The binder covers a patch of a heme NO-binding domain-containing protein from Kordiimonas: a helical surface that mixes acidic and nonpolar side chains, together with the neighbouring loops. Every structure and outcome here is computed, and none is measured in an experiment.

Target sequence: MKGIVFTEFLSMVDEVFSPLVTEEIILACDLKTGGAYTSVGTYDYKELVALVVALSKRTETPVSQLVKAFGEYLFFALVKNFPEHIDTNQDIFSFLESIEDYIHIEVKKLYPDAQLPTIACEQPQNGTLLFDYKSRCPFADLAEGLITACAEHFKVAVSITREKVCETGTSATFMIQKMA

The starting design is a 71-residue minibinder that meets the target with its first and third helices: DDEEVYEARRYLREAAVAVLRRLERGEISVDEAEARLRAAAEPAKPLSEEYGGVDDIDARLRRKLRYLREQ

Modelled complex:
Amino acid sequence: MKGIVFTEFLSMVDEVFSPLVTEEIILACDLKTGGAYTSVGTYDYKELVALVVALSKRTETPVSQLVKAFGEYLFFALVKNFPEHIDTNQDIFSFLESIEDYIHIEVKKLYPDAQLPTIACEQPQNGTLLFDYKSRCPFADLAEGLITACAEHFKVAVSITREKVCETGTSATFMIQKMA
Amino acid sequence: DDEEVYEARRYLREAAVAVLRRLERGEISVDEAEARLRAAAEPAKPLSEEYGGVDDIDARLRRKLRYLREQ
Repeated sequence: MKGIVFTEFLSMVDEVFSPLVTEEIILACDLKTGGAYTSVGTYDYKELVALVVALSKRTETPVSQLVKAFGEYLFFALVKNFPEHIDTNQDIFSFLESIEDYIHIEVKKLYPDAQLPTIACEQPQNGTLLFDYKSRCPFADLAEGLITACAEHFKVAVSITREKVCETGTSATFMIQKMA
Repeated sequence: DDEEVYEARRYLREAAVAVLRRLERGEISVDEAEARLRAAAEPAKPLSEEYGGVDDIDARLRRKLRYLREQ
């Protein structure tokens, strides 16, 4: 998992909660890194899971809610840092359909060791997208948060539901419907 | 030494938690919180200059303290 995910997560905790909460959750985890991340480094995703679990316990907030909120936060951080990859499409469905065949390819050119989810998209009818997510990482809630913020960025009201339940969070099929 | 840097980060982080708790409870001023954090960082200064890792904790905390002073 790329270090930018970790540095942005800790920044979100600082901003949404406080620097005290950030330091407390790092202390609560026996991390190999000791909580020191660089945005260009590569780290074990299990350290992020540990930090989220500690945050959930410290703030009495469900893990799924925190991971989804982080997905929303992370999307706008990516827009800020990589606008040329996100702002090239004017339609949310076109953008989501481009992730596997364009965005992931461009990310792998810059970061050959990146471990990215597998994305497949299908439009069964006008105004509806099926977004199939698979990953080794248990972050289906993160993907939902990213899609939610993506809709906000494109200024499109959508409903997002999961067609299949995955207990581990390593896979999900999202049904995304444009509203009104 | 990686283990020495790791222990220095943990020591500073423990001190930071204790200080920040008192600050958030209104028990100490921002100036007193800064003084205590600087004192807690002194043992790690040689490691920070040589290995760099302790500065990450200090940078985050210094940003927070600057924000509070500007209130």

Each round edits the reference, meaning the best design so far, and is compared with it.

## Round 1: V17F

Binder Val17, in helix 1, rests against target Leu20, Glu23 and Glu24. Is V17F worth pursuing for binding?

Result: No, it is predicted to bind far worse, and no reliable bound arrangement emerges. The phenyl ring is probably too bulky for this central spot.

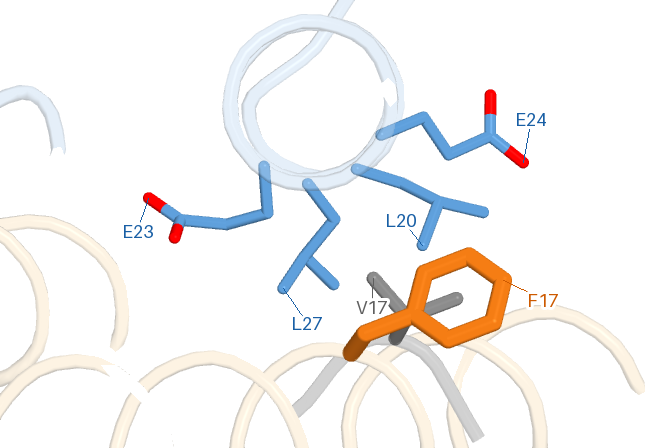
V17F beside target Leu20, Glu23, Glu24 and Leu27, with the old side chain gray, the new one orange and target residues blue. Dashes in these pictures mark polar contacts in a single prediction; the description keeps to bonds found in a majority of the models.

## Round 2: R10E+R21A

In helix 1, binder Arg10 touches target Leu27, while Arg21 touches target Leu20 and forms a salt bridge with target Glu24. How does R10E+R21A affect affinity?

Result: Predicted affinity decreases, and the binder's placement becomes uncertain. Losing positive charge opposite an acidic surface may be the cause, though the edits cannot be separated.

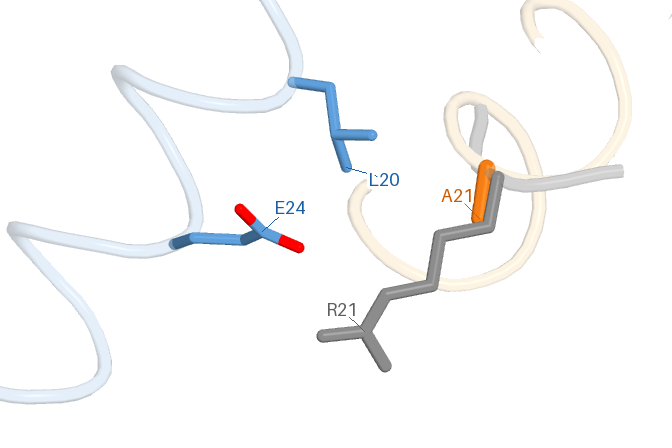
R21A with target Leu20 and Glu24.

## Round 3: R9W+L61N

Binder Arg9 grazes target Thr33 and Ala36 from helix 1, and Leu61 meets target Glu23 from helix 3. Would switching to R9W+L61N improve the design?

Result: No, the prediction is a setback, with no dependable docking. Tryptophan might crowd the target loop, or polar asparagine might replace leucine's packing poorly.

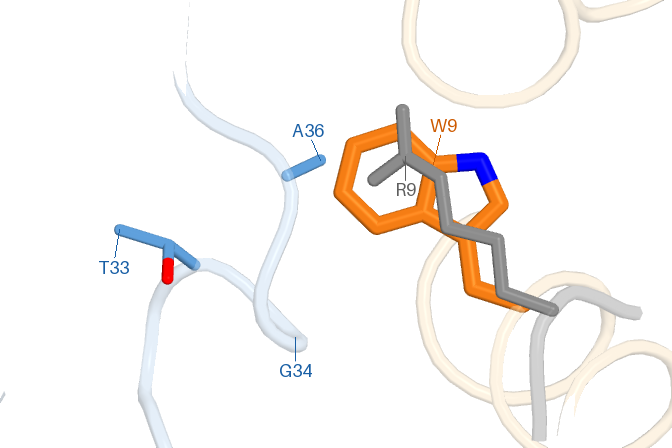
R9W near target Thr33, Gly34 and Ala36.

## Round 4: L20V+R60N

Binder Leu20 lies against the target's own Leu20, and Arg60, in helix 3, pairs with target Glu23. Does L20V+R60N bind more tightly or more loosely than the reference?

Result: Far more loosely, by prediction, and the complex is poorly defined. Valine shortens a nonpolar contact and asparagine cannot make a salt bridge, so either could contribute.

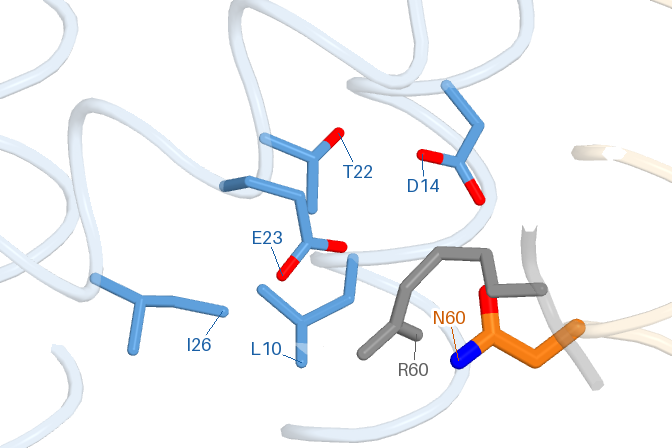
R60N among target Leu10, Asp14, Thr22, Glu23 and Ile26.

## Round 5: R60K

Binder Arg60 makes a salt bridge to target Glu23. Would R60K hurt how the binder sticks?

Result: No real effect is predicted, and the reference stays. Lys60 hydrogen-bonds to the backbone of target Tyr37, while binder Lys64 takes up the bridge to Glu23. Binder Leu20 gains packing on Glu23, and Arg13 loses its packing on Glu23 and Leu27. With positive charge retained, these changes seem to balance.

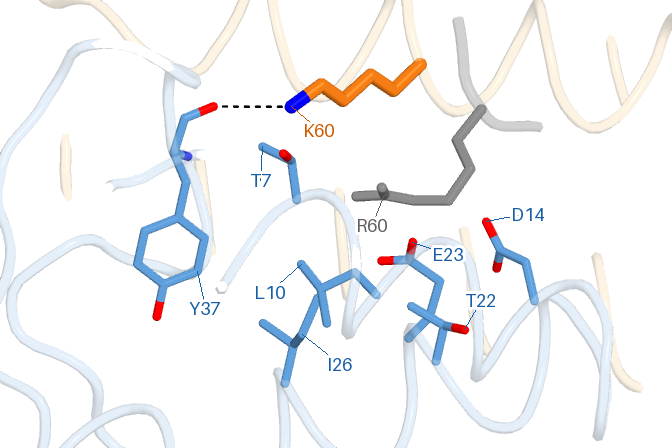
R60K with nearby target residues, including Asp14, Glu23 and Tyr37.

## Round 6: E14F+L20P

Binder Glu14 leans on target Leu27, and binder Leu20 on target Leu20, both from helix 1. Suppose E14F+L20P were present: would this be a poorer binder?

Result: Yes, a much poorer one is predicted, with no trustworthy position on the target. Proline lacks the backbone NH that a helix needs and is the likelier culprit, although phenylalanine is not tested alone.

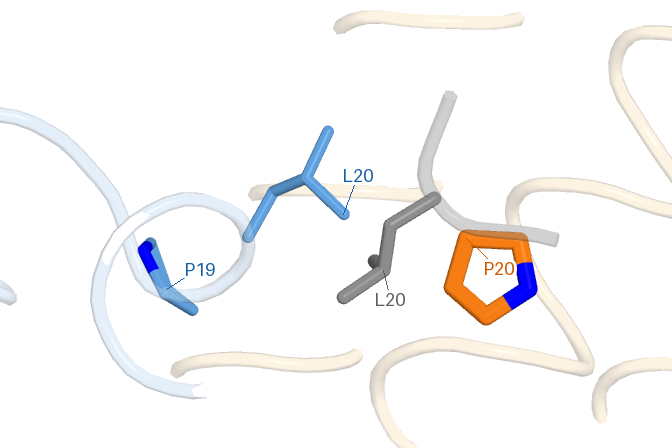
L20P opposite target Pro19 and Leu20.

## Round 7: E24M+L61M

Binder Glu24, late in helix 1, hydrogen-bonds to target Ser18 and touches target Leu20; binder Leu61 contacts target Glu23. Is E24M+L61M worth pursuing?

Result: No, it is expected to bind worse, and its docking is unresolved. Flexible methionine may fit less well than leucine at 61, but the edit at 24 could also matter.

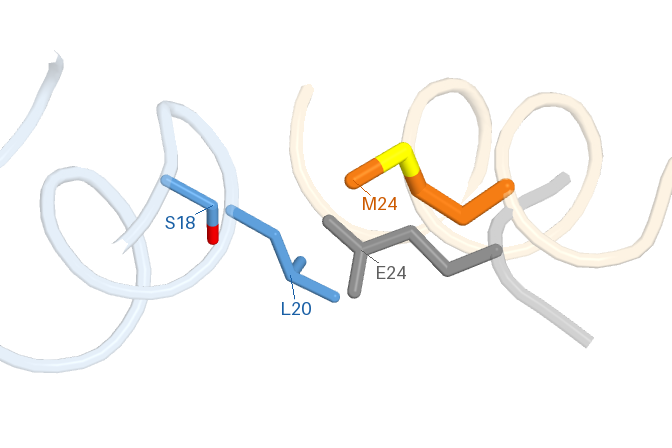
E24M beside target Ser18 and Leu20.

## Round 8: K64W

Binder Lys64, in helix 3, lies on target Pro19. What does K64W do to affinity?

Result: Predicted affinity increases greatly, and this variant becomes the reference. Trp64 also sits on Pro19, and its broad aromatic ring probably covers the proline better than a flexible lysine does. Elsewhere, binder Tyr6 gains a hydrogen bond to the backbone of target Leu31, and Arg21 adds packing on target Glu24.

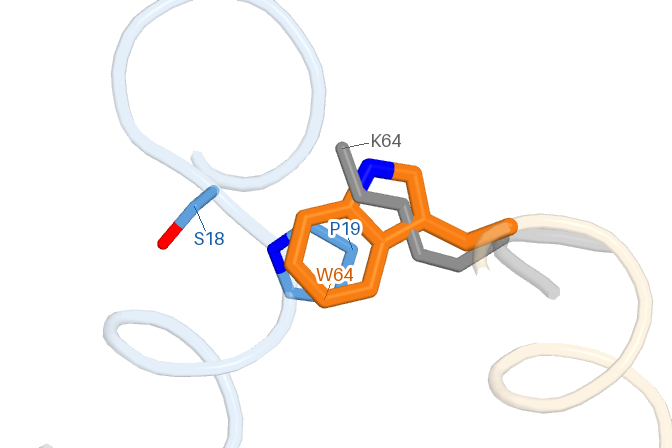
K64W next to target Ser18 and Pro19.

## Round 9: D2H

Binder Asp2, at the start of helix 1, has no lasting contact with the target. Would adopting D2H be an improvement?

Result: No, it is predicted to be a lateral move and is not kept. His2 is likewise out of contact, which presumably explains the indifference.

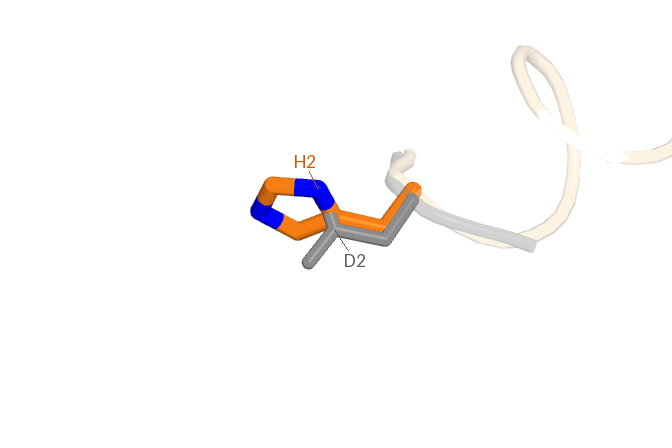
D2H, with no target residue close enough to draw.

## Round 10: E24N

In the current reference, binder Glu24 rests on target Leu20. Does E24N bind more tightly or more loosely?

Result: Neither; it is predicted to bind about as well, so Glu24 stays. The shorter Asn24 only brushes Leu20, suggesting that this peripheral contact contributes little.

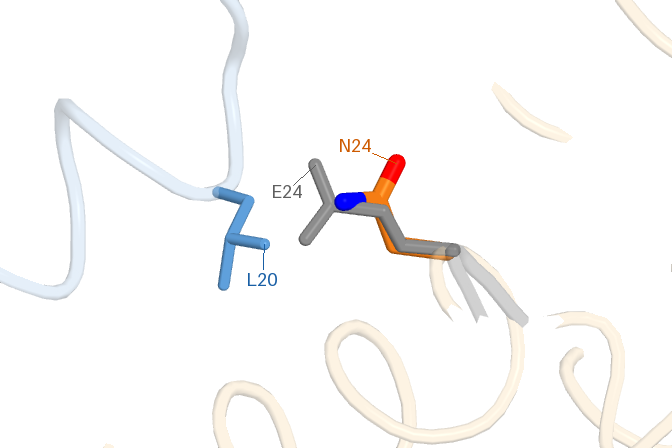
E24N near target Leu20.

## Round 11: V17P

Binder Val17 now nestles among target Leu20, Glu23, Glu24 and Leu27. Would V17P hurt binding?

Result: Yes, it is predicted to hurt badly, leaving no credible bound structure. Proline is compact, but it likely distorts helix 1 in the middle of the binding face.

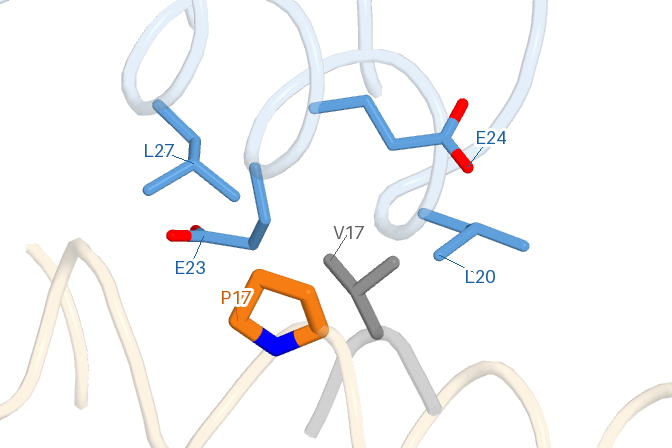
V17P among target Leu20, Glu23, Glu24 and Leu27.

## Round 12: R10P+R21E

Binder Arg10 just skims target Leu27, while Arg21 lies along target Leu20 and Glu24 and bridges to the latter. With R10P+R21E, would this be a poorer binder?

Result: Yes, far poorer in the prediction, with no settled placement. Proline may disrupt the helix, and Glu21 would face the like charge of target Glu24.

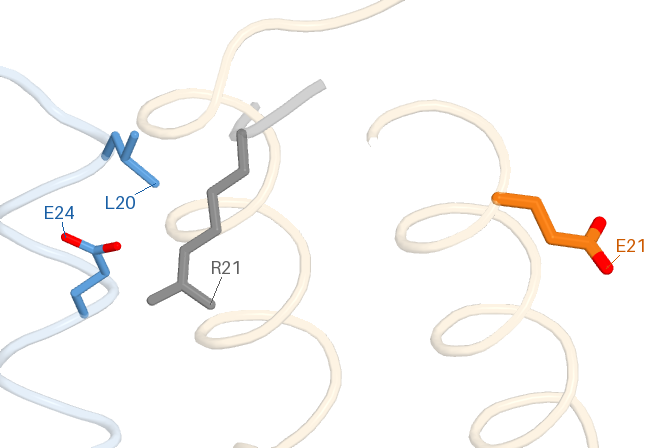
R21E laid onto the earlier design's pose, with target Leu20 and Glu24.

## Round 13: R9S+W64Q

Binder Arg9 now contacts target Ala36, and Trp64 covers target Pro19. Is R9S+W64Q worth pursuing?

Result: No, computed binding is far worse, and the binder shifts. Ser9 loses touch with the target, and Gln64 hydrogen-bonds to target Glu23. Binder Arg63 replaces Arg60 in a bridge to target Asp14, Tyr67 reaches target Pro19, and Tyr6 loses its bond to target Leu31. Given round 8, losing the tryptophan is the likelier cause.

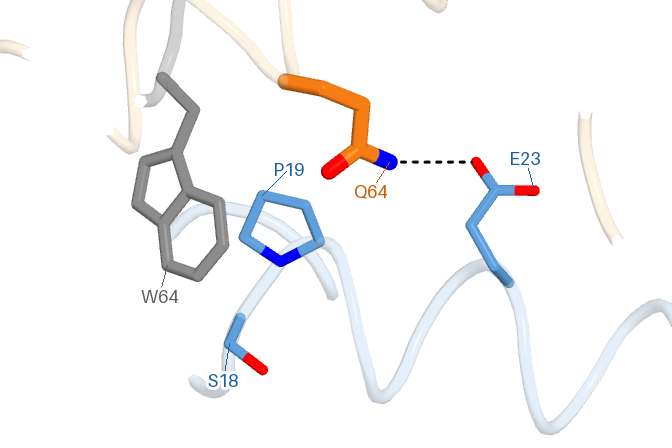
W64Q with target Ser18, Pro19 and Glu23.

## Round 14: E24Y+L61V

Binder Glu24 touches target Leu20, and Leu61 now meets target Pro19. How does E24Y+L61V change affinity?

Result: Predicted affinity falls sharply. Neither new residue keeps a steady contact. Binder Trp64 moves from Pro19 to target Glu23, and Arg60 loses its bridge to target Asp14, which Arg63 now touches. Uncovering Pro19 may be costly, though neither edit is isolated.

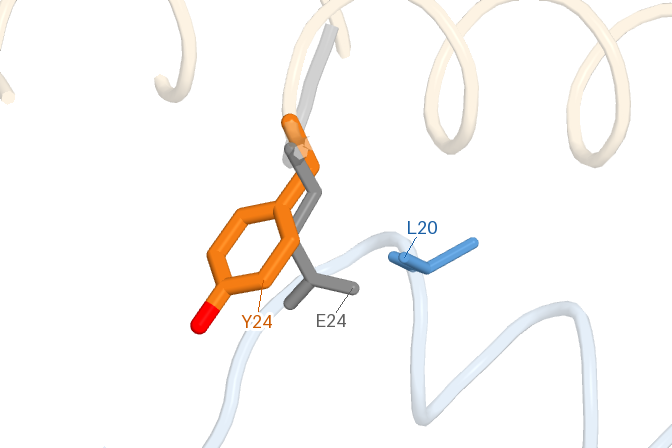
E24Y near target Leu20.

## Round 15: R21I+L61I

Binder Arg21 spans target Leu20 and Glu24, with a salt bridge to the glutamate, and Leu61 touches target Pro19. Would R21I+L61I improve on the reference?

Result: No, a large setback is predicted. Ile21 keeps only the Leu20 contact, and Ile61 leaves Pro19 and just grazes target Glu23. The lost bridge and the altered shape at 61 are both plausible causes.

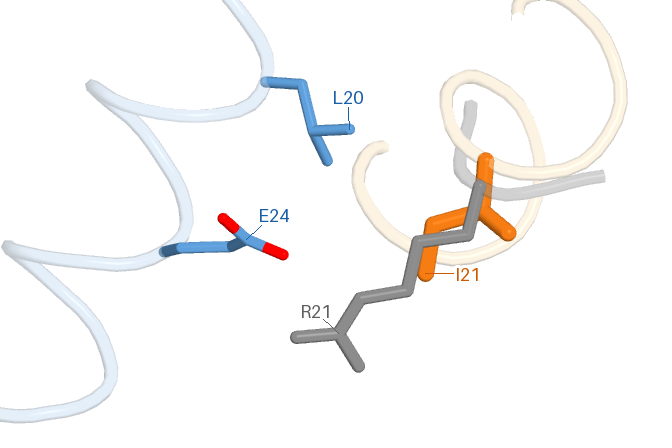
R21I beside target Leu20 and Glu24.

## Round 16: R9N+R63V

Binder Arg9 rests on target Ala36, while Arg63, in helix 3, has no persistent target contact. Does R9N+R63V bind more tightly or more loosely?

Result: More tightly, by prediction, and both edits carry forward into the new reference. Asn9 barely reaches Ala36, which binder Asp56 now contacts. Val63 settles on target Pro19, and Trp64 leaves it to pack against and hydrogen-bond with target Glu23, where Arg13 loses packing. Unlike in round 14, Pro19 gains a new nonpolar partner as the tryptophan moves. That may explain the gain, though the credit belongs to the pair.

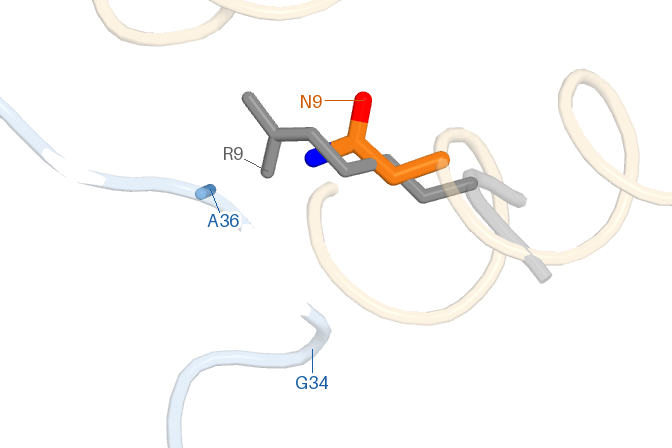
R9N near target Gly34 and Ala36.

## Round 17: R13E+R60V

Binder Arg13 bridges to target Glu23, lies on Ile26 and Leu27, and hydrogen-bonds to the backbone of Gly34 and Gly35. Binder Arg60 bridges to target Asp14 and Glu23 and touches Thr22. Would R13E+R60V hurt?

Result: Yes, it is predicted to hurt severely, and no convincing complex forms. Target Glu23 would lose its positive partners and gain a negative neighbour, a likely reason for the drop.

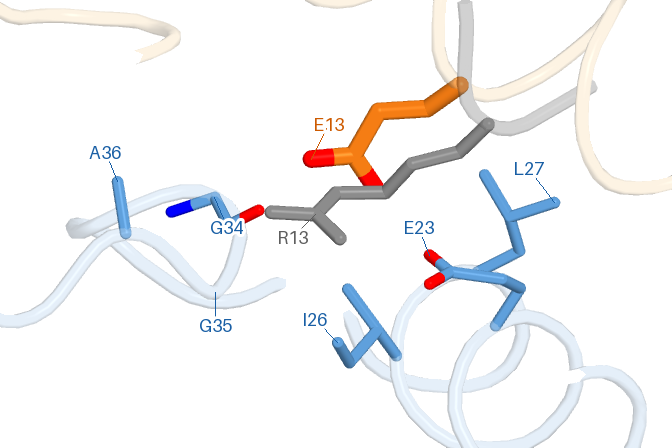
R13E laid onto the earlier design's pose, with target Glu23, Ile26, Leu27, Gly34, Gly35 and Ala36.

## Round 18: N9L+D56H

Binder Asn9 skims target Ala36, and Asp56, in helix 3, sits against it. Suppose N9L+D56H were present: would this be a poorer binder?

Result: No, it is predicted to be about as good, and the reference stands. Leu9 and His56 meet Ala36 much as their predecessors do, while binder Arg13 loses its bond to target Gly35. This edge appears fairly tolerant.

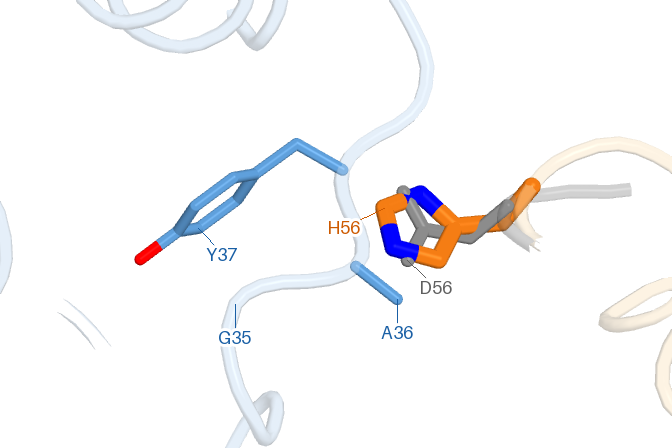
D56H beside target Gly35, Ala36 and Tyr37.

## What this target wants

The best design is that of round 16, carrying R9N+R63V+K64W: DDEEVYEANRYLREAAVAVLRRLERGEISVDEAEARLRAAAEPAKPLSEEYGGVDDIDARLRVWLRYLREQ

It is predicted to bind far better than the start, with a confidently modelled interface.

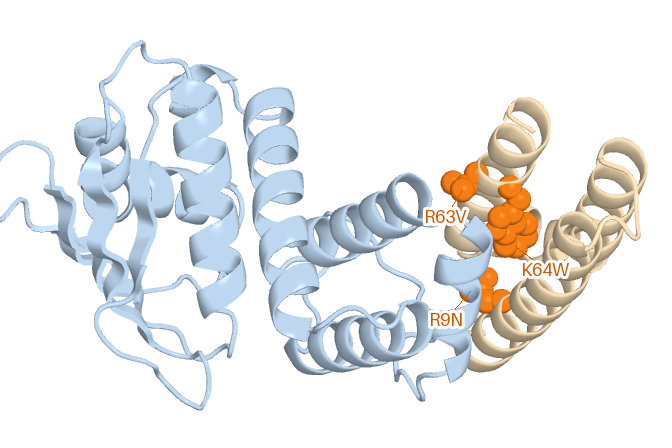
The final complex, with the target pale blue, the binder pale orange and side chains that differ from the start as orange spheres.

The predictions favor positive charge facing the target's acids: binder Arg13 at Glu23, Arg21 at Glu24, and Arg60 at Asp14 and Glu23. Lysine is tolerated at 60 in the starting design. The evidence for keeping these charges comes from contacts and paired edits, so each one's share is uncertain.

Along helix 1, they favor a compact valine at 17 and keeping binder Leu20 against target Leu20. Binder Glu14 lies on target Leu27, while Tyr6 and Arg13 hold the target loop through backbone hydrogen bonds.

On helix 3, tryptophan at 64 is the one gain traced to a single edit. In the final model it meets target Glu23, while binder Val63 and Tyr67 give target Pro19 nonpolar cover. Leucine is the safer choice at 61, since every pair that replaces it fares worse. Binder positions 2, 9, 24 and 56 accept some changes.

The predictions argue against proline within helix 1, a bulky ring at 17, and stripping or reversing the positive charges that pair with the target's acids.